Side-chain swaps in a minibinder against SUKH-1

Our target is the SMI1/KNR4 family protein SUKH-1.

Target sequence: MVGVSQTTDPEKNKVAAVLTTPEEWRVFLKRYGELYVKVRADGEELVDLLDDDQLEALDRGERVEPWLGEAPAREKALVASEERLGVRFPPSLRGFFLASDGWTRLDAWVDGVHPCGRVVWMRDSEAGRRVTEIYDSTPGNEDIVQLFRRSIEIARGEDFWLLDPTDVGPDGEWAAYEFAPKYGDTTEYPSFSALVHSGYESMSGNESTEEDEDEEDMD

Starting binder sequence: MKDLSPEEIRIIQFMKFLAMDYEDDLIDPDEYFEFLDELEKAKDTEEKLEVVEEAQKKFRRRR

Computed backbone of the complex, before any changes:
């Protein structure tokens, strides 16, 4: 880092850009993996994720960059998924699947990003229908119920990650949402890439706090 | 028939989600019934919302 400015990080600036190619996603997911093993993974998970050399390196405070994604989707599988759903995935999601066909090792309120063959309309998933039914039975939820019915469920768990293929920006990206059923909260992002990046930034903020937990005079 | 306030709707909706979690064996039964007891003891909608807000923090799960 340049000694004049300690608040500028070229790596963070690169991560802020919309990720559309498999190469960009691979770089991001490796950086995500490095951060994940520092701040999120517990000791049992670390043994699962890292080999002995990597565990020793981590114990010495050295940088490790494990691959926490999946094998890439084949082009034919991706096309078959698009045909099954009747859509064409936006550039960031397409690039993601060509780097990692799904993703379960993440710090979020979802259990993981579905592999492309498991992506589904929220209206067609059992969990999505149960949530939709509860919201539809309660007055005042008409707009959000319409969102549920037109959205693709890209991830599920305590929360949902939804993509709306009817709300397309000038770059071909679909509006993306983090949705928390028990709170009724939605957070909108301009793309799948922006949604994922927001989670990385949140996890990055936790790393700074832990490393400086004594305090405070960090500037 | 009396319309429910937005606050009453939040309470009812949360109860439906928590009951679903209980039926799916996703929460500790003792904690679930403790929540129901606290909700029943609440004197008005404002107190019920406080119970719900605390429960939302307690029962939110991460993998």
């Amino acid at each position: 880092m340049v000694g004049v400015s300690q608040t500028t990080d070229p790596e963070k600036n690169k991560v802020a850009a919309v990720l559309t190619t498999p190469e960009e996603w691979r770089v991001f997911l490796k950086r995500y993996g490095e951060l994940y093993v520092k701040v999120r993974a517990d000791g049992e998970e670390l043994v699962d994720l890292l080999d002995d050399d990597q565990l020793e390196a981590l114990d010495r405070g050295e940088r490790v960059e494990p691959w926490l994604g999946e094998a890439p989707a084949r082009e034919k599988a991706l096309v078959a998924s698009e045909e099954r759903l009747g859509v064409r995935f936006p550039p960031s999601l397409r690039g993601f699947f060509l780097a990692s066909d799904g993703w379960t090792r993440l710090d979020a309120w979802v259990d993981g990003v579905h592999p492309c063959g498991r992506v589904v309309w929220m209206r067609d998933s059992e969990a999505g229908r149960r949530v939709t039914e509860i919201y539809d039975s309660t007055p005042g939820n008409e707009d959000i119920v319409q969102l549920f019915r037109r959205s693709i469920e890209i991830a599920r768990g305590e929360d949902f990650w939804l993509l709306d293929p009817t709300d397309v920006g000038p770059d071909g990206e679909w509006a993306a949402y983090e949705f928390a059923p028990k709170y009724g909260d939605t957070t909108e992002y301009p793309s799948f890439s922006a949604l994922v990046h927001s989670g990385y930034e949140s996890m990055s903020g936790n790393e700074s706090t832990e490393e400086d937990e004594d305090e405070e005079d960090m500037d | 028939m009396k319309d429910l306030s937005p606050e009453e709707i939040r309470i009812i909706q949360f109860m439906k989600f928590l009951a679903m979690d209980y039926e799916d064996d996703l929460i500790d039964p003792d904690e679930y019934f403790e929540f129901l007891d606290e909700l029943e003891k609440a004197k008005d909608t404002e107190e019920k919302l406080e119970v719900v807000e605390e429960a939302q923090k307690k029962f939110r799960r991460r993998r």

Every structure and every shift in binding described here comes from prediction, not measurement.

We begin with F17M+D21L+F59W, a candidate that scores below the starting binder, our parent sequence. In the binder's first helix, Met17 keeps the phenylalanine's contacts with target Val131, Ile134, Tyr135 and Pro181, but not Lys182. Leu21 cannot replace the aspartate's salt bridge to that lysine. Trp59, in the binder's third helix, gains contacts with target Lys182 and Tyr183, but the whole binder shifts, and we cannot blame any single swap.

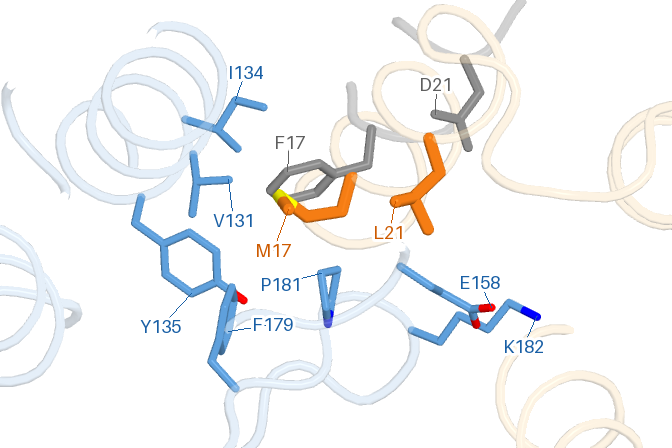
F17M and D21L are shown near target Tyr135, Pro181 and Lys182, with old side chains gray, new ones orange and target residues blue. Only one of the repeated predictions is pictured each time, with dashes for its possible hydrogen bonds; the text goes by what most predictions agree on, which may be fewer bonds.

F59G is predicted to bind worse than the parent sequence. Binder Phe59 only grazes the target, yet with glycine there, Arg60 and Arg61 in the binder's tail lose hold of target Glu158. Perhaps glycine loosens the helix end that positions them.

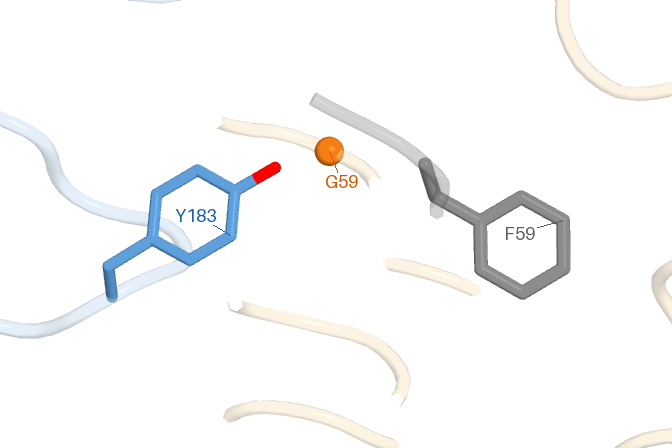
F59G is shown beside target Tyr183, with the old binder overlaid on the new pose.

R60N scores far below the parent sequence. Binder Arg60 lies against target Trp109, Glu158 and Tyr183 and forms a salt bridge with Asp159. Asparagine still touches the aromatic residues, even hydrogen bonding to Tyr183, but loses the acidic ones. Arginine's length and charge therefore seem important.

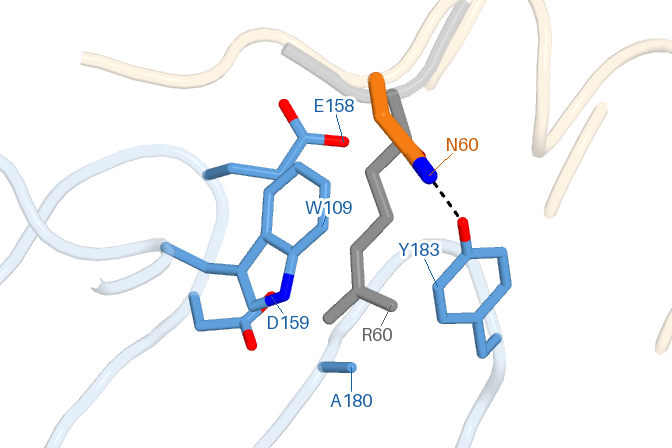
R60N is shown among target Trp109, Glu158, Asp159 and Tyr183.

With I9V+D24S+Q56M, predicted binding is essentially unchanged. Binder Val9 keeps target Thr138 but loses Pro139, Ser24 gives up a salt bridge to target Arg130, and Met56 rests on target Tyr183 without the glutamine's hydrogen bonds. Either these losses cost little, or a new salt bridge from binder Arg60 to target Glu158 offsets them. The parent sequence stays.

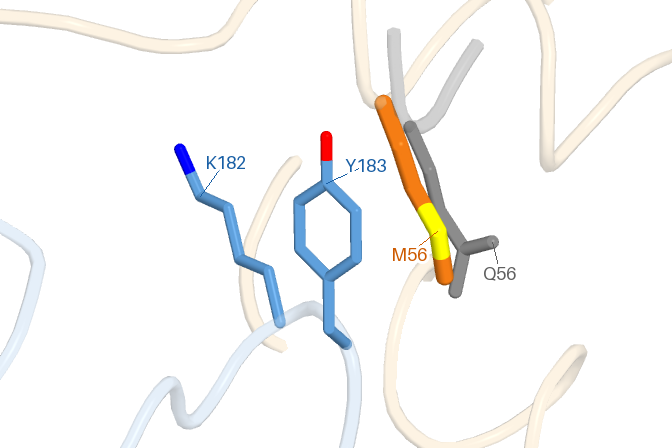
Q56M is shown with target Lys182 and Tyr183.

D21V is predicted to destabilize the complex severely. Valine removes the charge that pairs binder Asp21 with target Lys182, suggesting that this salt bridge is an anchor. The candidate has no reliable modelled position, so we cannot say what valine touches.

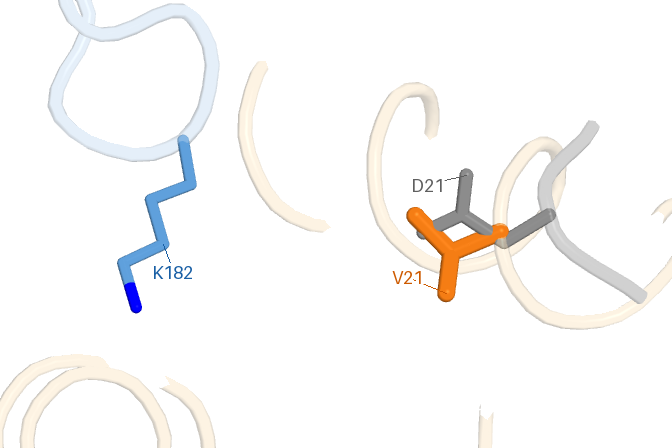
D21V is shown next to target Lys182.

I9S scores about level with the parent sequence and is not kept. Binder Ile9 leans on the target loop at Thr138 and Pro139, whereas serine finds no lasting partner. That packing appears dispensable.

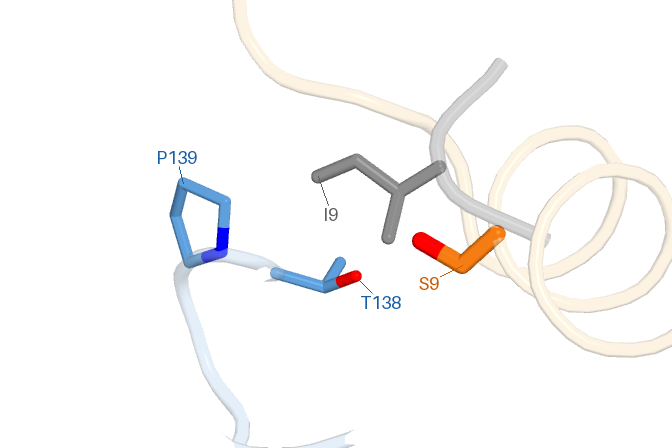
I9S is shown beside target Thr138 and Pro139.

R60E underperforms in silico by a wide margin. No dependable binding arrangement emerges, but repulsion is a plausible cause: the swap puts a negative charge where the binder's arginine meets target Glu158 and Asp159.

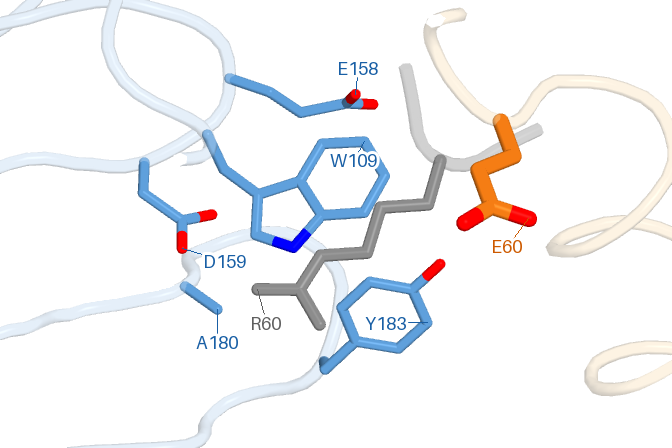
R60E is shown with target Trp109, Glu158, Asp159 and Tyr183.

Next comes Q56E+R60L+R62M, which is predicted to bind worse than the parent sequence. The binder moves, and none of the new residues holds a steady contact. Gone are Gln56's hydrogen bonds to target Lys182 and Tyr183, along with the salt bridges from binder Arg60 and Arg62 to target Asp159 and Asp107. Each loss may contribute.

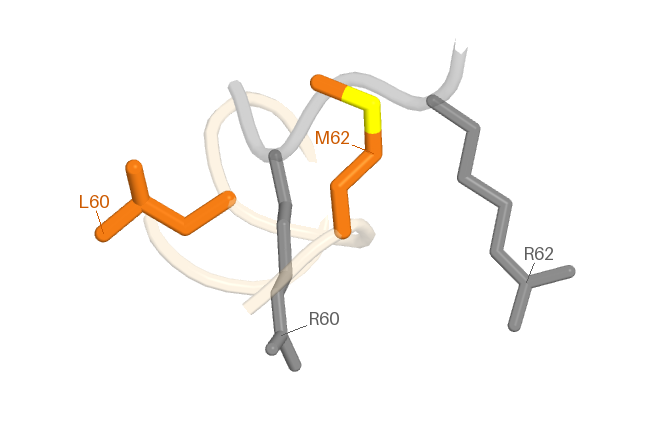
R60L and R62M are shown with the old binder overlaid on the new pose and no target residue near enough to draw.

For K16E+M20R+R62I, predicted binding is far worse. In the parent sequence, binder Lys16 contacts target Ile134 and Ser137, Met20 lies against target Arg130, and Arg62 pairs with target Asp107. Placing arginine beside arginine could hurt, as could losing that pair, but without a trustworthy structure these remain guesses.

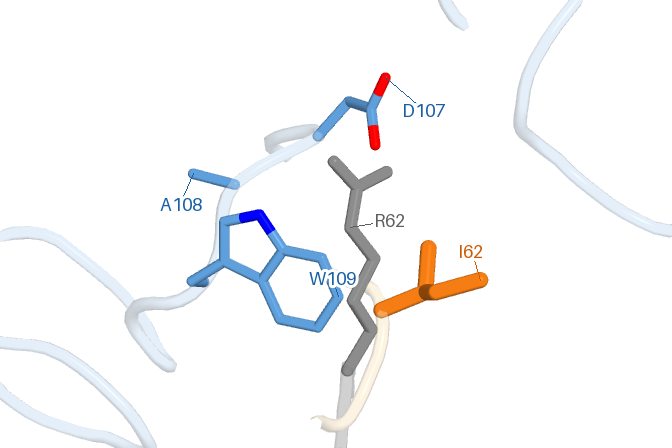
R62I is shown near target Asp107, Ala108 and Trp109, with the candidate overlaid on the earlier pose.

R60Y scores below the parent sequence. The tyrosine settles against target Lys182 instead of the arginine's partners, and binder Arg61 loses its salt bridge to target Glu158. A large ring apparently cannot stand in for the positive charge.

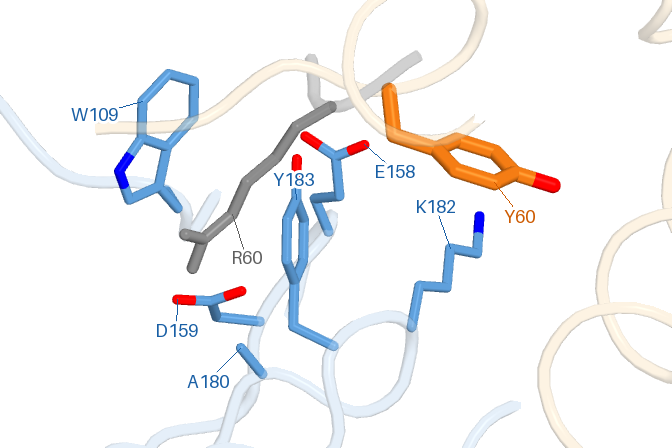
R60Y is shown among target Trp109, Glu158, Asp159, Lys182 and Tyr183.

D21F is predicted to bind far worse. As with valine, the charge that pairs with target Lys182 is gone and the binder cannot be placed with confidence. Small and large hydrophobic groups fare alike, which points to the missing carboxylate.

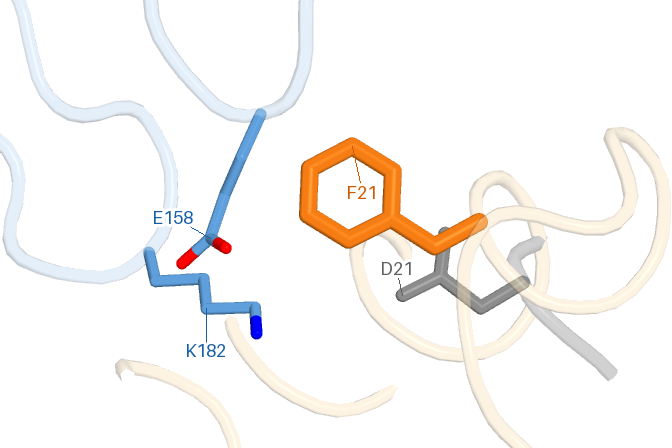
D21F is shown with target Glu158 and Lys182.

F14Y+M15A+L49M outperforms the parent sequence in silico, and all three swaps carry forward. Binder Tyr14 rests against target Lys182 just as the phenylalanine does. Binder positions 15 and 49, in the first and third helices, have no lasting target contact before or after. The contacts do not explain this gain, and no swap can take sole credit.

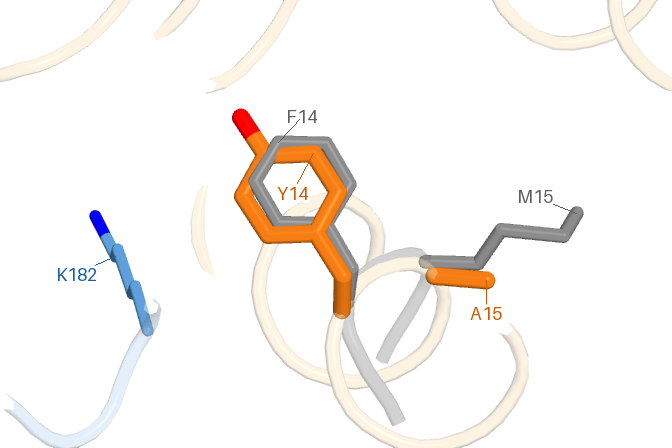
F14Y and M15A are shown with target Lys182.

I9R+D21L+Q56H scores far below this new parent sequence. Binder Arg9 trades contact with target Thr138 for Pro139 and Gly140, while His56 stays against target Tyr183 but loses the glutamine's hydrogen bonds. Binder Leu21 merely brushes target Lys182. Given the single swaps at position 21, the lost salt bridge is our likeliest suspect.

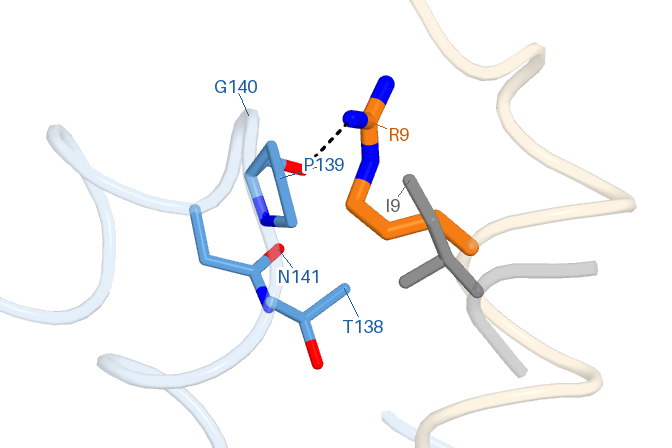
I9R is shown along target Thr138, Pro139, Gly140 and Asn141.

Q13V is predicted to stabilize the complex greatly, and it joins the parent sequence. In the binder's first helix, valine keeps the glutamine's packing against target Tyr135 and Thr138 while giving up a hydrogen bond to Asn141. Nearby, binder Ile9 moves from target Thr138 to Gly140, binder Ile12 picks up Thr138, and binder Lys16 hydrogen bonds to the backbone of target Ser137. A compact nonpolar side chain may let the helix sit more snugly against this surface.

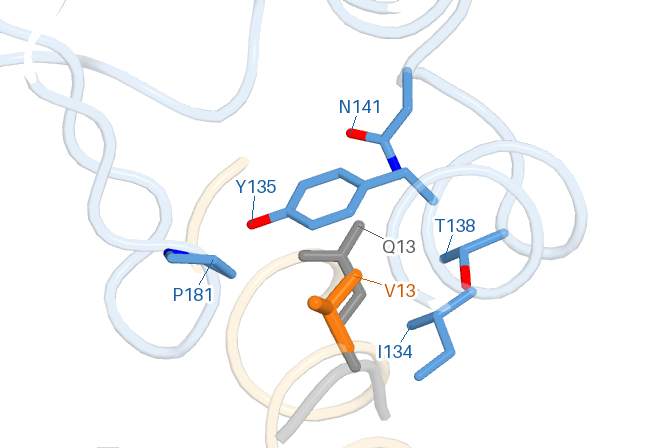
Q13V is shown among target Tyr135, Thr138 and Asn141.

R63S leaves predicted binding about where it is, and is not adopted. The binder's terminal arginine hydrogen bonds to the backbone of target Thr104 and Asp111. With serine, the bonds go to target Ala108, Val110 and Asp111, so one arrangement seems to compensate for the other.

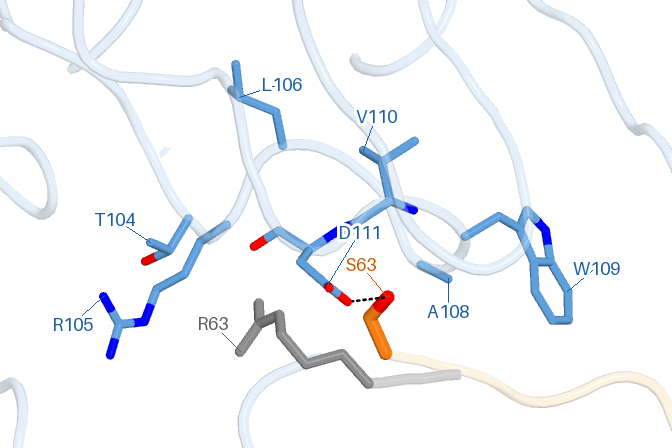
R63S is shown with target Thr104, Ala108, Val110 and Asp111.

The best design overall therefore carries Q13V+F14Y+M15A+L49M. It is predicted to bind far better than the starting binder, with a confidently modelled interface.

Final binder sequence: MKDLSPEEIRIIVYAKFLAMDYEDDLIDPDEYFEFLDELEKAKDTEEKMEVVEEAQKKFRRRR

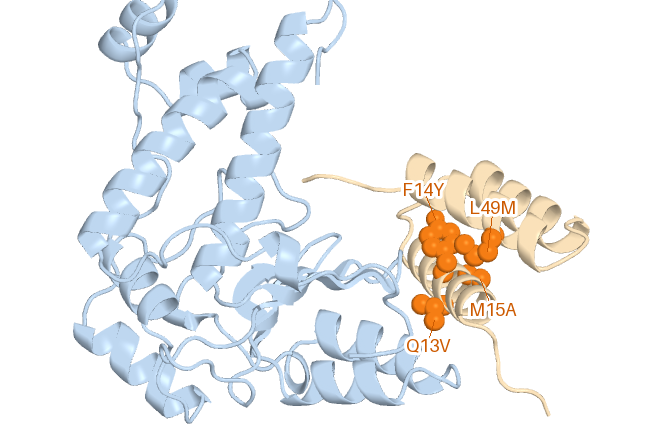
The whole final complex shows the target in pale blue, the binder in pale orange and the side chains of Q13V+F14Y+M15A+L49M as orange spheres.

So what does this target want? Along the binder's first helix, the predictions favor a compact hydrophobic residue, valine, at position 13, against target Tyr135 and Thr138. Binder Phe17 covers the neighboring hydrophobic patch, flanked by Lys16 and Met20, though none of these is tested alone. Binder Tyr14, Ala15 and Met49 are supported only as a group.

The predictions also favor matched charges: aspartate at binder position 21 for target Lys182, and arginine at position 60 for target Asp159 and its aromatic neighbors. Binder Arg61 and Arg62 add salt bridges to target Glu158 and Asp107, while binder positions 9 and 63 tolerate serine. What the predictions discourage in the binder is a hydrophobic residue at 21, glycine at 59, and a neutral or acidic replacement for Arg60.